Client: The target is ribosomal RNA large subunit methyltransferase H from Gammaproteobacteria: MHFSLIHVSEKPSAWLQAACSHYSSRLPPEFGFSDIVLPPARRTKNSHLATLRSQEWLQICAKVPKSSALVLLDERGKSYSSAQFSQQIQRWQQAGQDICFVIAGADGVNPEHRQQVSSSISLSAMTLPHEMARLMLLEQLYRAWSIAANHPYHRV

The starting minibinder is: GMSPRLERAMEELRRLAEEYAAAFARGDREEMRRIKARAEEVIDEIEEELGKSSALYRFLPIAFDLVVNVGIPPTLAWRPAEEIERRARRS

Co-folded model of the target and the binder:
């Protein structure tokens, strides 16, 4: 089974990439974790928001691994505590379900895109700076594993 | 709004991260252990003020972990928490 992440974002700064790598490199091998950063659609003064969102969504869909269920990170998604997220990760592992997490571009997605995902989740009660969403997801994945493994990390 | 207790806890956690970096540079393992233990207590205080679902509560332990285990300077590691705090004050 395989967890993956597609993130639409500008290239992260060196320190942010190091921070993300810290957590991704600590994920257990059985997660089979991989991630892809995709560039945002180009904005111009005449750009329509729905068109930009559709362009980004097409690029996301082209990169989704075959047979993966899409899980959108969205402020309006189902709210998860760290314990609830750990339980959900374990359920996906037990089912052998490949999961592709999606962090859309800074302007989000169109309403019809939300109908195309298997679920939407929220890992924070407030809007995060878009560049920080990947860091939070990676840390929460590691924390979810540490809870299931009873590793000391989750107690902090 | 941020209570004075929360402000003090957040300031202390950042200071502990700075002190840890200094202790690490000296090789002072006893001080490193003491600082980690105090940081756990401070993180519990922050949880009491903010709750487990708070973005700020979730990012502060990350910032500490990045200083302690990755060696990212505190000024950089604290940027996510500072931005979250700034956004919360505007609302």
């Amino acid at each position: 089974m395989h967890f993956s992440l597609i993130h639409v974002s500008e290239k992260p700064s060196a320190w942010l990439q190091a921070a993300c790598s810290h957590y991704s490199s600590r994920l257990p091998p059985e997660f089979g974790f991989s991630d892809i950063v995709l560039p945002p659609a180009r904005r111009t003064k005449n750009s329509h928001l729905a068109t930009l969102r559709s362009q980004e969504w097409l690029q996301i869909c082209a990169k989704v691994p075959k047979s993966s269920a899409l899980v959108l990170l969205d402020e309006r998604g189902k709210s998860y505590s760290s314990a609830q997220f750990s339980q959900q990760i374990q359920r996906w592992q037990q089912a052998g379900q490949d999961i592709c997490f999606v962090i859309a571009g800074a302007d989000g997605v169109n309403p019809e895109h939300r109908q195309q995902v298997s679920s939407s989740i929220s890992l924070s009660a407030m809007t995060l700076p878009h560049e920080m969403a990947r860091l939070m997801l990676l840390e929460q994945l590691y924390r979810a594993w540490s809870i299931a493994a009873n590793h000391p990390y989750h107690r902090v | 709004g941020m209570s004075p207790r929360l402000e003090r806890a957040m300031e202390e956690l950042r200071r502990l991260a700075e002190e840890y970096a200094a202790a690490f540079a000296r090789g002072d393992r006893e001080e490193m252990r003491r600082i980690k233990a105090r940081a756990e207590e401070v993180i519990d205080e922050i949880e009491e003020e903010l709750g487990k679902s708070s973005a700020l509560y979730r990012f502060l332990p990350i910032a500490f972990d990045l200083v302690v285990n990755v060696g990212i300077p505190p000024t950089l590691a604290w940027r996510p928490a500072e931005e979250i705090e700034r956004r919360a004050r505007r609302s």

Where does it sit?

Consultant: Binder helix 3 lies against target H22, Y23, R26, L135 and M136, while helix 4 meets target W15, M132 and the loop around P129. All structures and effects on binding here are computational predictions, not measurements.

Client: What about I to L at position 62, D to G at 65 and V to M at 70?

Consultant: Predicted affinity is much lower, and this candidate cannot be placed reliably. Glycine cannot keep binder D65's hydrogen bonds to target H22 and Y23 or its salt bridge to R26, though the other changes may contribute.

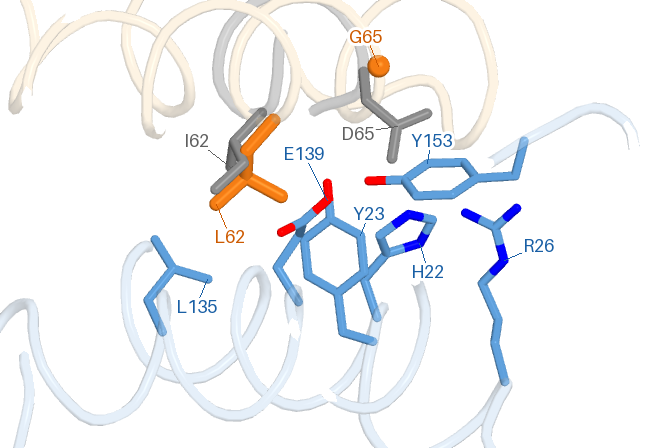
I to L at 62 and D to G at 65, overlaid on the earlier pose near target H22, Y23 and R26, with old side chains gray, new ones orange and target residues blue. Throughout, dashed lines are the polar contacts of just the one model drawn; only those that persist from model to model count as bonds in the text.

Client: And A to P at position 77?

Consultant: That is expected to enhance affinity, and becomes the incumbent. Alanine has no steady partner, whereas proline rests against target W15, probably offering the indole more nonpolar surface.

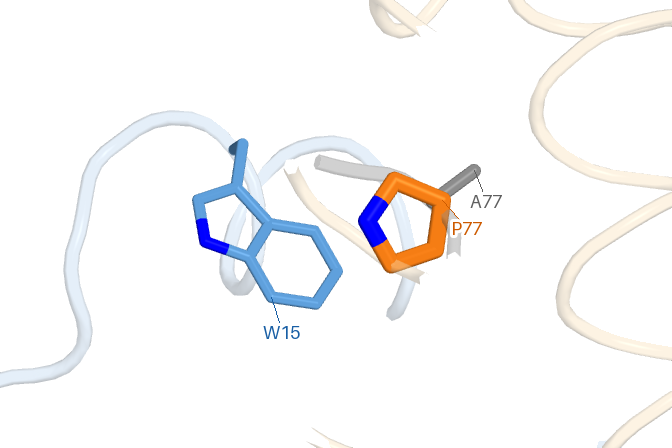
A to P at 77, with target W15.

Client: L to E at position 76 with I to F at 84?

Consultant: Predicted affinity falls sharply. Both helix 4 positions keep their target partners, W15 for 76 and L128 and P129 for 84, but binder P77 loses W15.

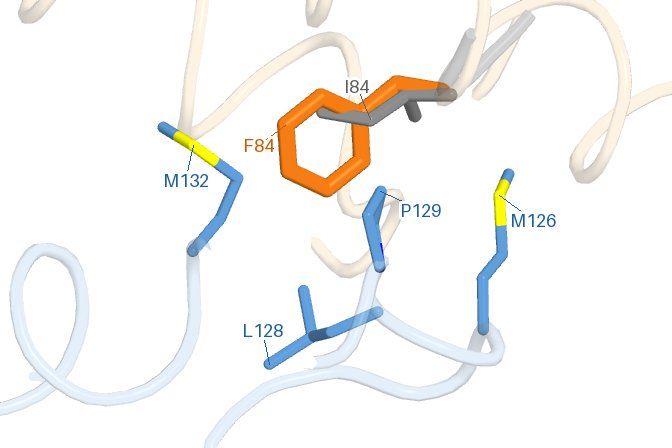
I to F at 84, with target M126, L128, P129 and M132.

Client: L to E at position 76 alone?

Consultant: It is expected to reduce affinity. Glutamate still touches target W15 and adds a hydrogen bond to it, but nonpolar leucine may suit that ring better.

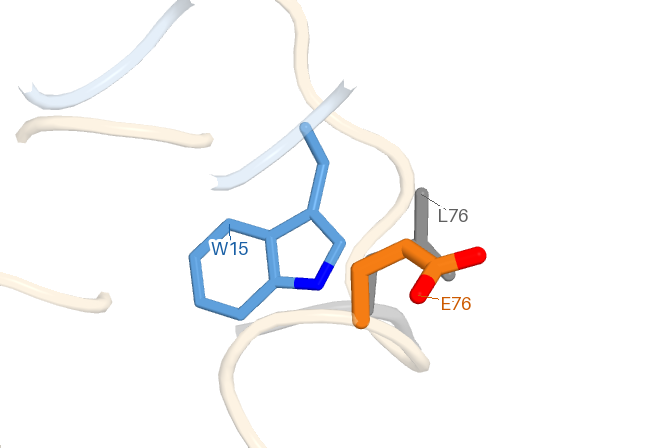
L to E at 76, with target W15.

Client: And I to F at position 84 alone?

Consultant: Predicted affinity is far lower. Phenylalanine touches the same target residues, but binder R87 loses its hold on target L128. In this setting, the larger ring may disturb its neighbor.

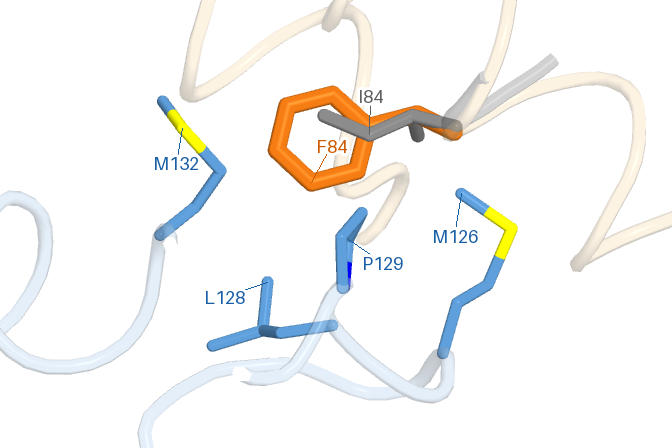
I to F at 84, near target L128 and P129.

Client: S to D at position 53 with P to G at 80?

Consultant: Predicted affinity is higher, so both carry forward. Binder loop position 53 gives up a backbone hydrogen bond to target A125, and position 80 leaves target W15 and only grazes M132. Binder D65 regains its salt bridge to target R26, but the contacts do not clearly explain the gain.

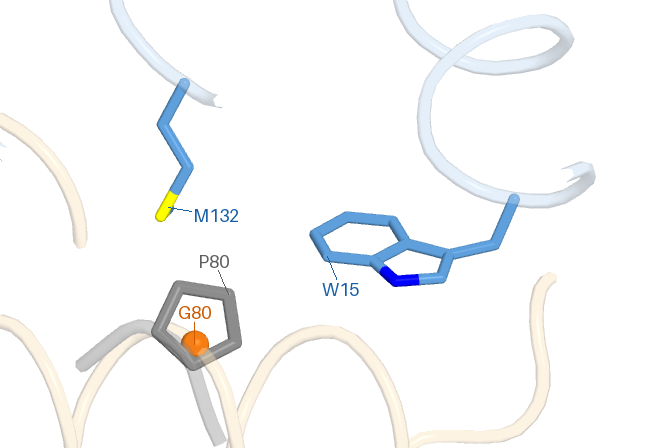
P to G at 80, with target W15 and M132.

Client: On this incumbent, what about L to E at position 76 with I to F at 84?

Consultant: The pair is expected to reduce affinity greatly. F84 sits against target L128, P129 and M132, more closely than isoleucine does, but binder I72 loses target W15 and binder E83 loses P129.

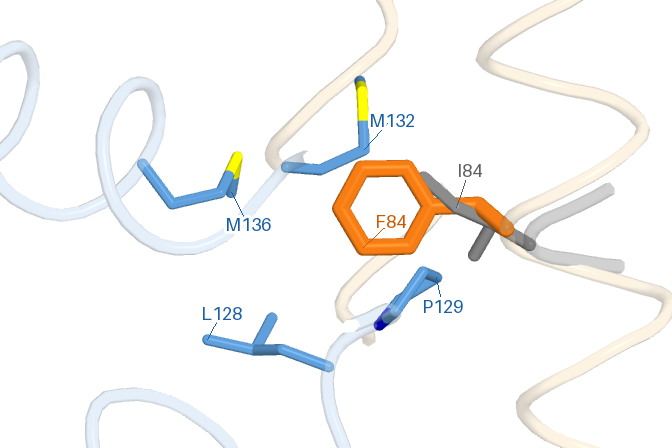
I to F at 84, with target L128, P129, M132 and M136.

Client: D to E at position 65 with I to L at 84?

Consultant: Predicted affinity drops steeply. The longer E65 keeps target H22 and R26 but loses the hydrogen bond to Y23, while L84 settles against target P129 and M132. Reach may matter at 65, though neither change is isolated.

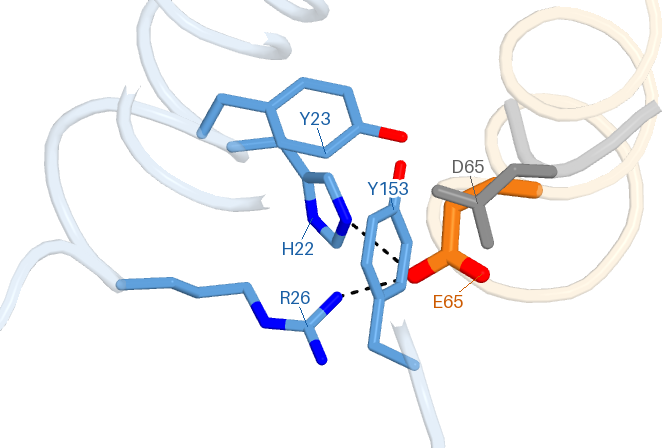
D to E at 65, with target H22, Y23 and R26.

Client: L to R at position 76?

Consultant: This candidate has much lower predicted affinity. Arginine still lies against target W15, but binder P77 no longer does. As single changes, both charges trail leucine, suggesting a nonpolar preference.

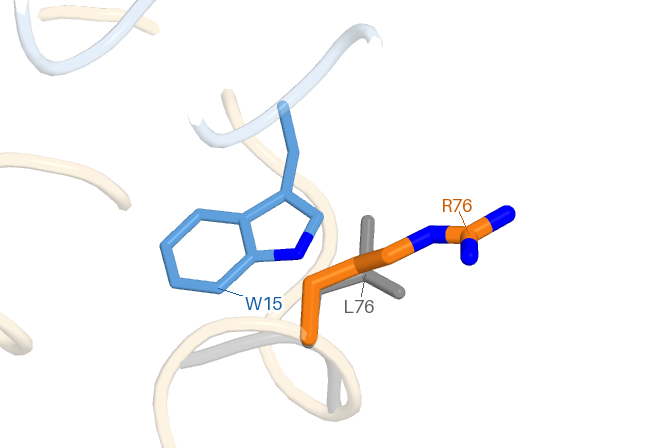
L to R at 76, with target W15.

Client: P to A at position 61, together with L to E at 76 and I to F at 84?

Consultant: Together they are expected to enhance affinity, and all three enter the incumbent. Where isoleucine only brushes the target, F84 nestles among M126, P129, M132 and M136, and flexible methionines generally suit aromatic rings. Binder D53 also gains hydrogen bonds to target S82.

Only A61 separates this candidate from the earlier pair on the same incumbent, yet it has no steady target contact, and proline merely grazes target V156. Removing proline from helix 3 may let the binder settle differently and accommodate the ring.

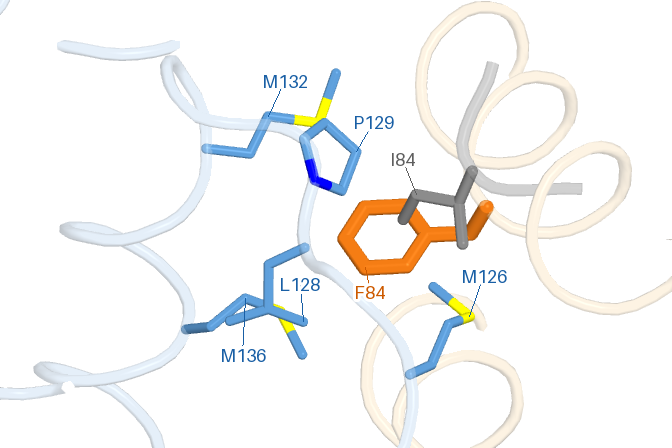
I to F at 84, with target M126, P129, M132 and M136.

Client: I to M at position 43 with I to L at 72?

Consultant: Predicted affinity is far lower. In helix 2, M43 moves onto target R155, but L72 in the binder loop only skims target W15, which binder L66 also loses. Looser cover of W15 may be the cost.

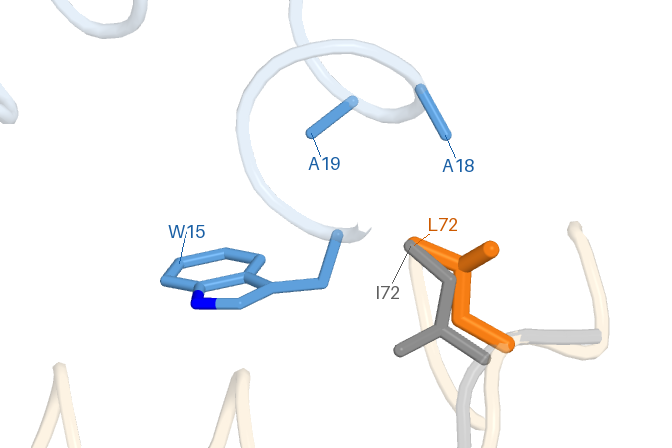
I to L at 72, with target W15, A18 and A19.

Client: F to I at position 84 with R to E at 87?

Consultant: These are expected to reduce affinity substantially. Isoleucine keeps target P129 but loses the methionines, and glutamate cannot replace arginine's hydrogen bonds to the target backbone at T127 and L128. Either loss could matter.

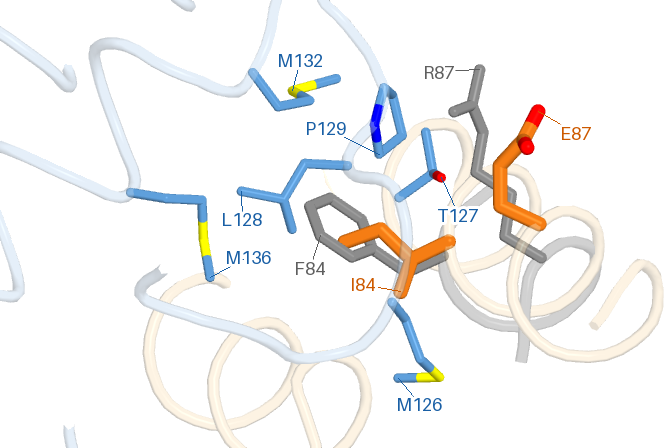
F to I at 84 and R to E at 87, with target M126 through P129, M132 and M136.

Client: P to L at position 77?

Consultant: A large fall in affinity is predicted. Leucine still meets target W15, but binder L66 loses it, and binder R58 loses its hydrogen bond to target L123. Proline's compact, rigid ring may help position the surrounding residues.

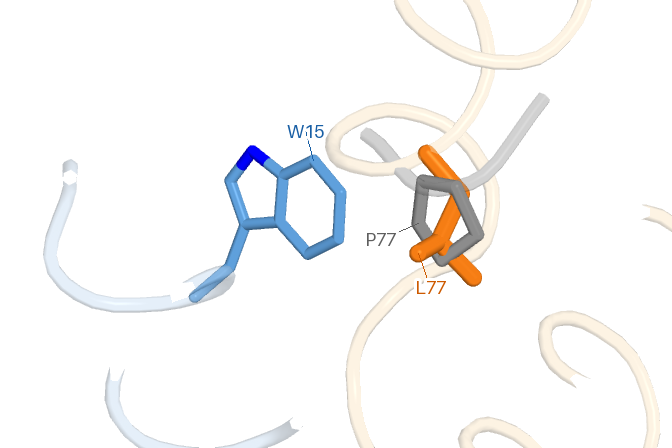
P to L at 77, with target W15.

Client: E to K at position 47, R to K at 58 and I to Q at 62?

Consultant: Predicted affinity is much lower, with no dependable placement. In the incumbent, E47 grazes target R155, R58 bonds to the target L123 backbone, and I62 lies among target Y23, L135, M136 and E139. Polar glutamine may fit that largely nonpolar patch poorly, but the effects cannot be separated.

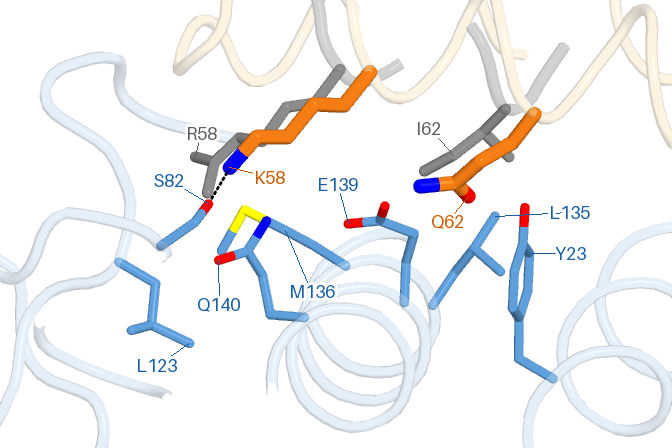
I to Q at 62 and R to K at 58, with target Y23, L123, L135 and M136.

Client: D to F at position 53?

Consultant: It is expected to reduce affinity sharply. Phenylalanine finds target Y80 but gives up aspartate's contact with S81 and hydrogen bonds to S82, which suggests those polar bonds are worth more.

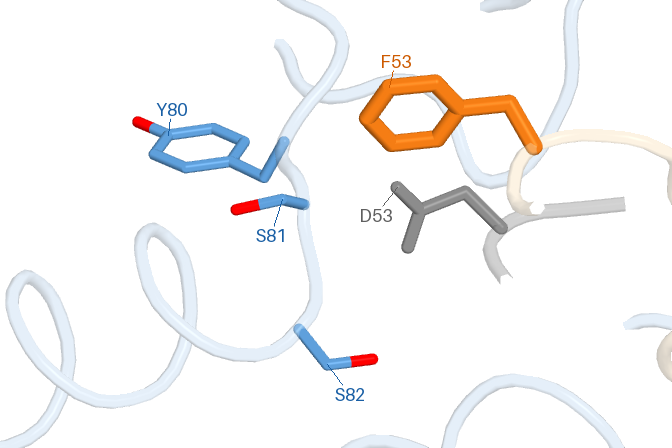
D to F at 53, with target Y80, S81 and S82.

Client: E to G at position 47, G to A at 80 and E to W at 83?

Consultant: Predicted affinity drops greatly. G47 leaves target R155, A80 presses on target W15 and M132, and W83 spreads from target P129 onto T127 and L128. Binder F84 loses target M126 and M132, so the added bulk may crowd it out.

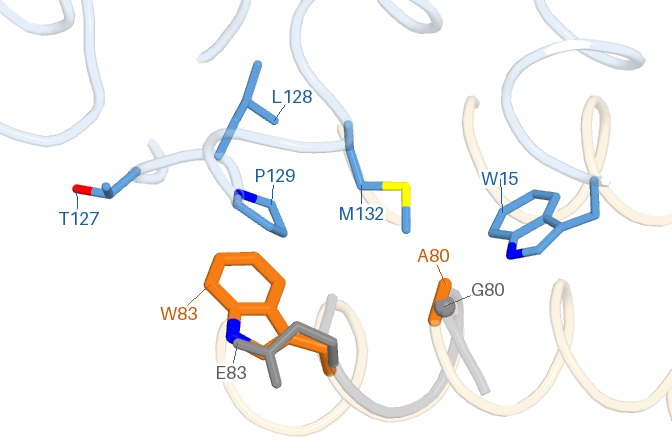
E to W at 83 and G to A at 80, with target W15, T127, L128, P129 and M132.

Client: R to E at position 33?

Consultant: Predicted affinity is about the same, so the incumbent stays. Neither side chain at this helix 2 position steadily touches the target, which probably explains why reversing the charge is tolerated.

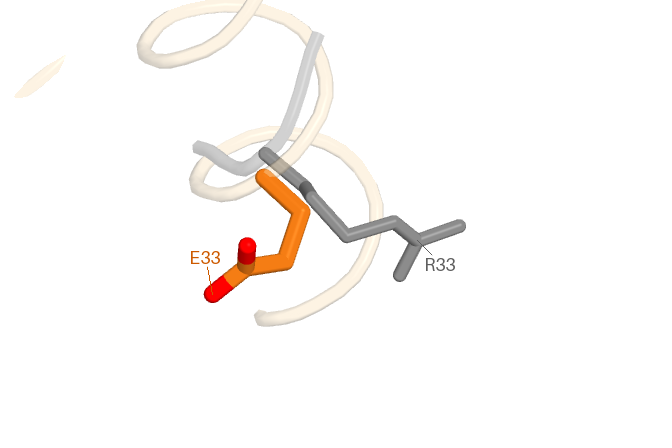
R to E at 33, with no target residue near enough to draw.

Client: Which design comes out best?

Consultant: The incumbent carrying D53, A61, E76, P77, G80 and F84, with predicted affinity far above the start and a confidently modelled interface: GMSPRLERAMEELRRLAEEYAAAFARGDREEMRRIKARAEEVIDEIEEELGKDSALYRFLAIAFDLVVNVGIPPTEPWRGAEEFERRARRS

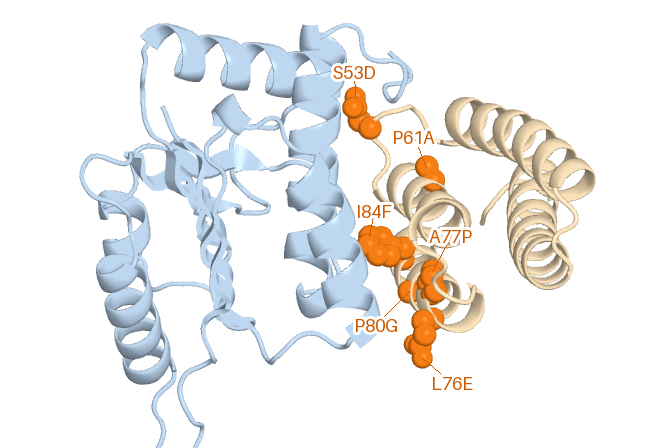
The final complex, with the target pale blue, the binder pale orange and side chains that differ from the start as orange spheres.

Client: What does this target want from a binder?

Consultant: The predictions favor nonpolar cover of target W15 by binder L66, I72 and P77, and hydrophobic F59 and I62 against the target helix bearing M136. They favor aromatic F84 among the target methionines, but only in the company of A61. Around that core, they favor well-placed polar groups: binder D65 for target H22, Y23 and R26, binder D53 for target S82, and arginines at 58 and 87 for the target backbone.

They disfavor phenylalanine at 53, leucine at 77 and a charge introduced alone at 76, so E76 may simply be tolerated. Extra bulk at 80 and 83 also looks risky, although that evidence, like that for 58, 62, 65, 72 and 87, comes only from combined changes.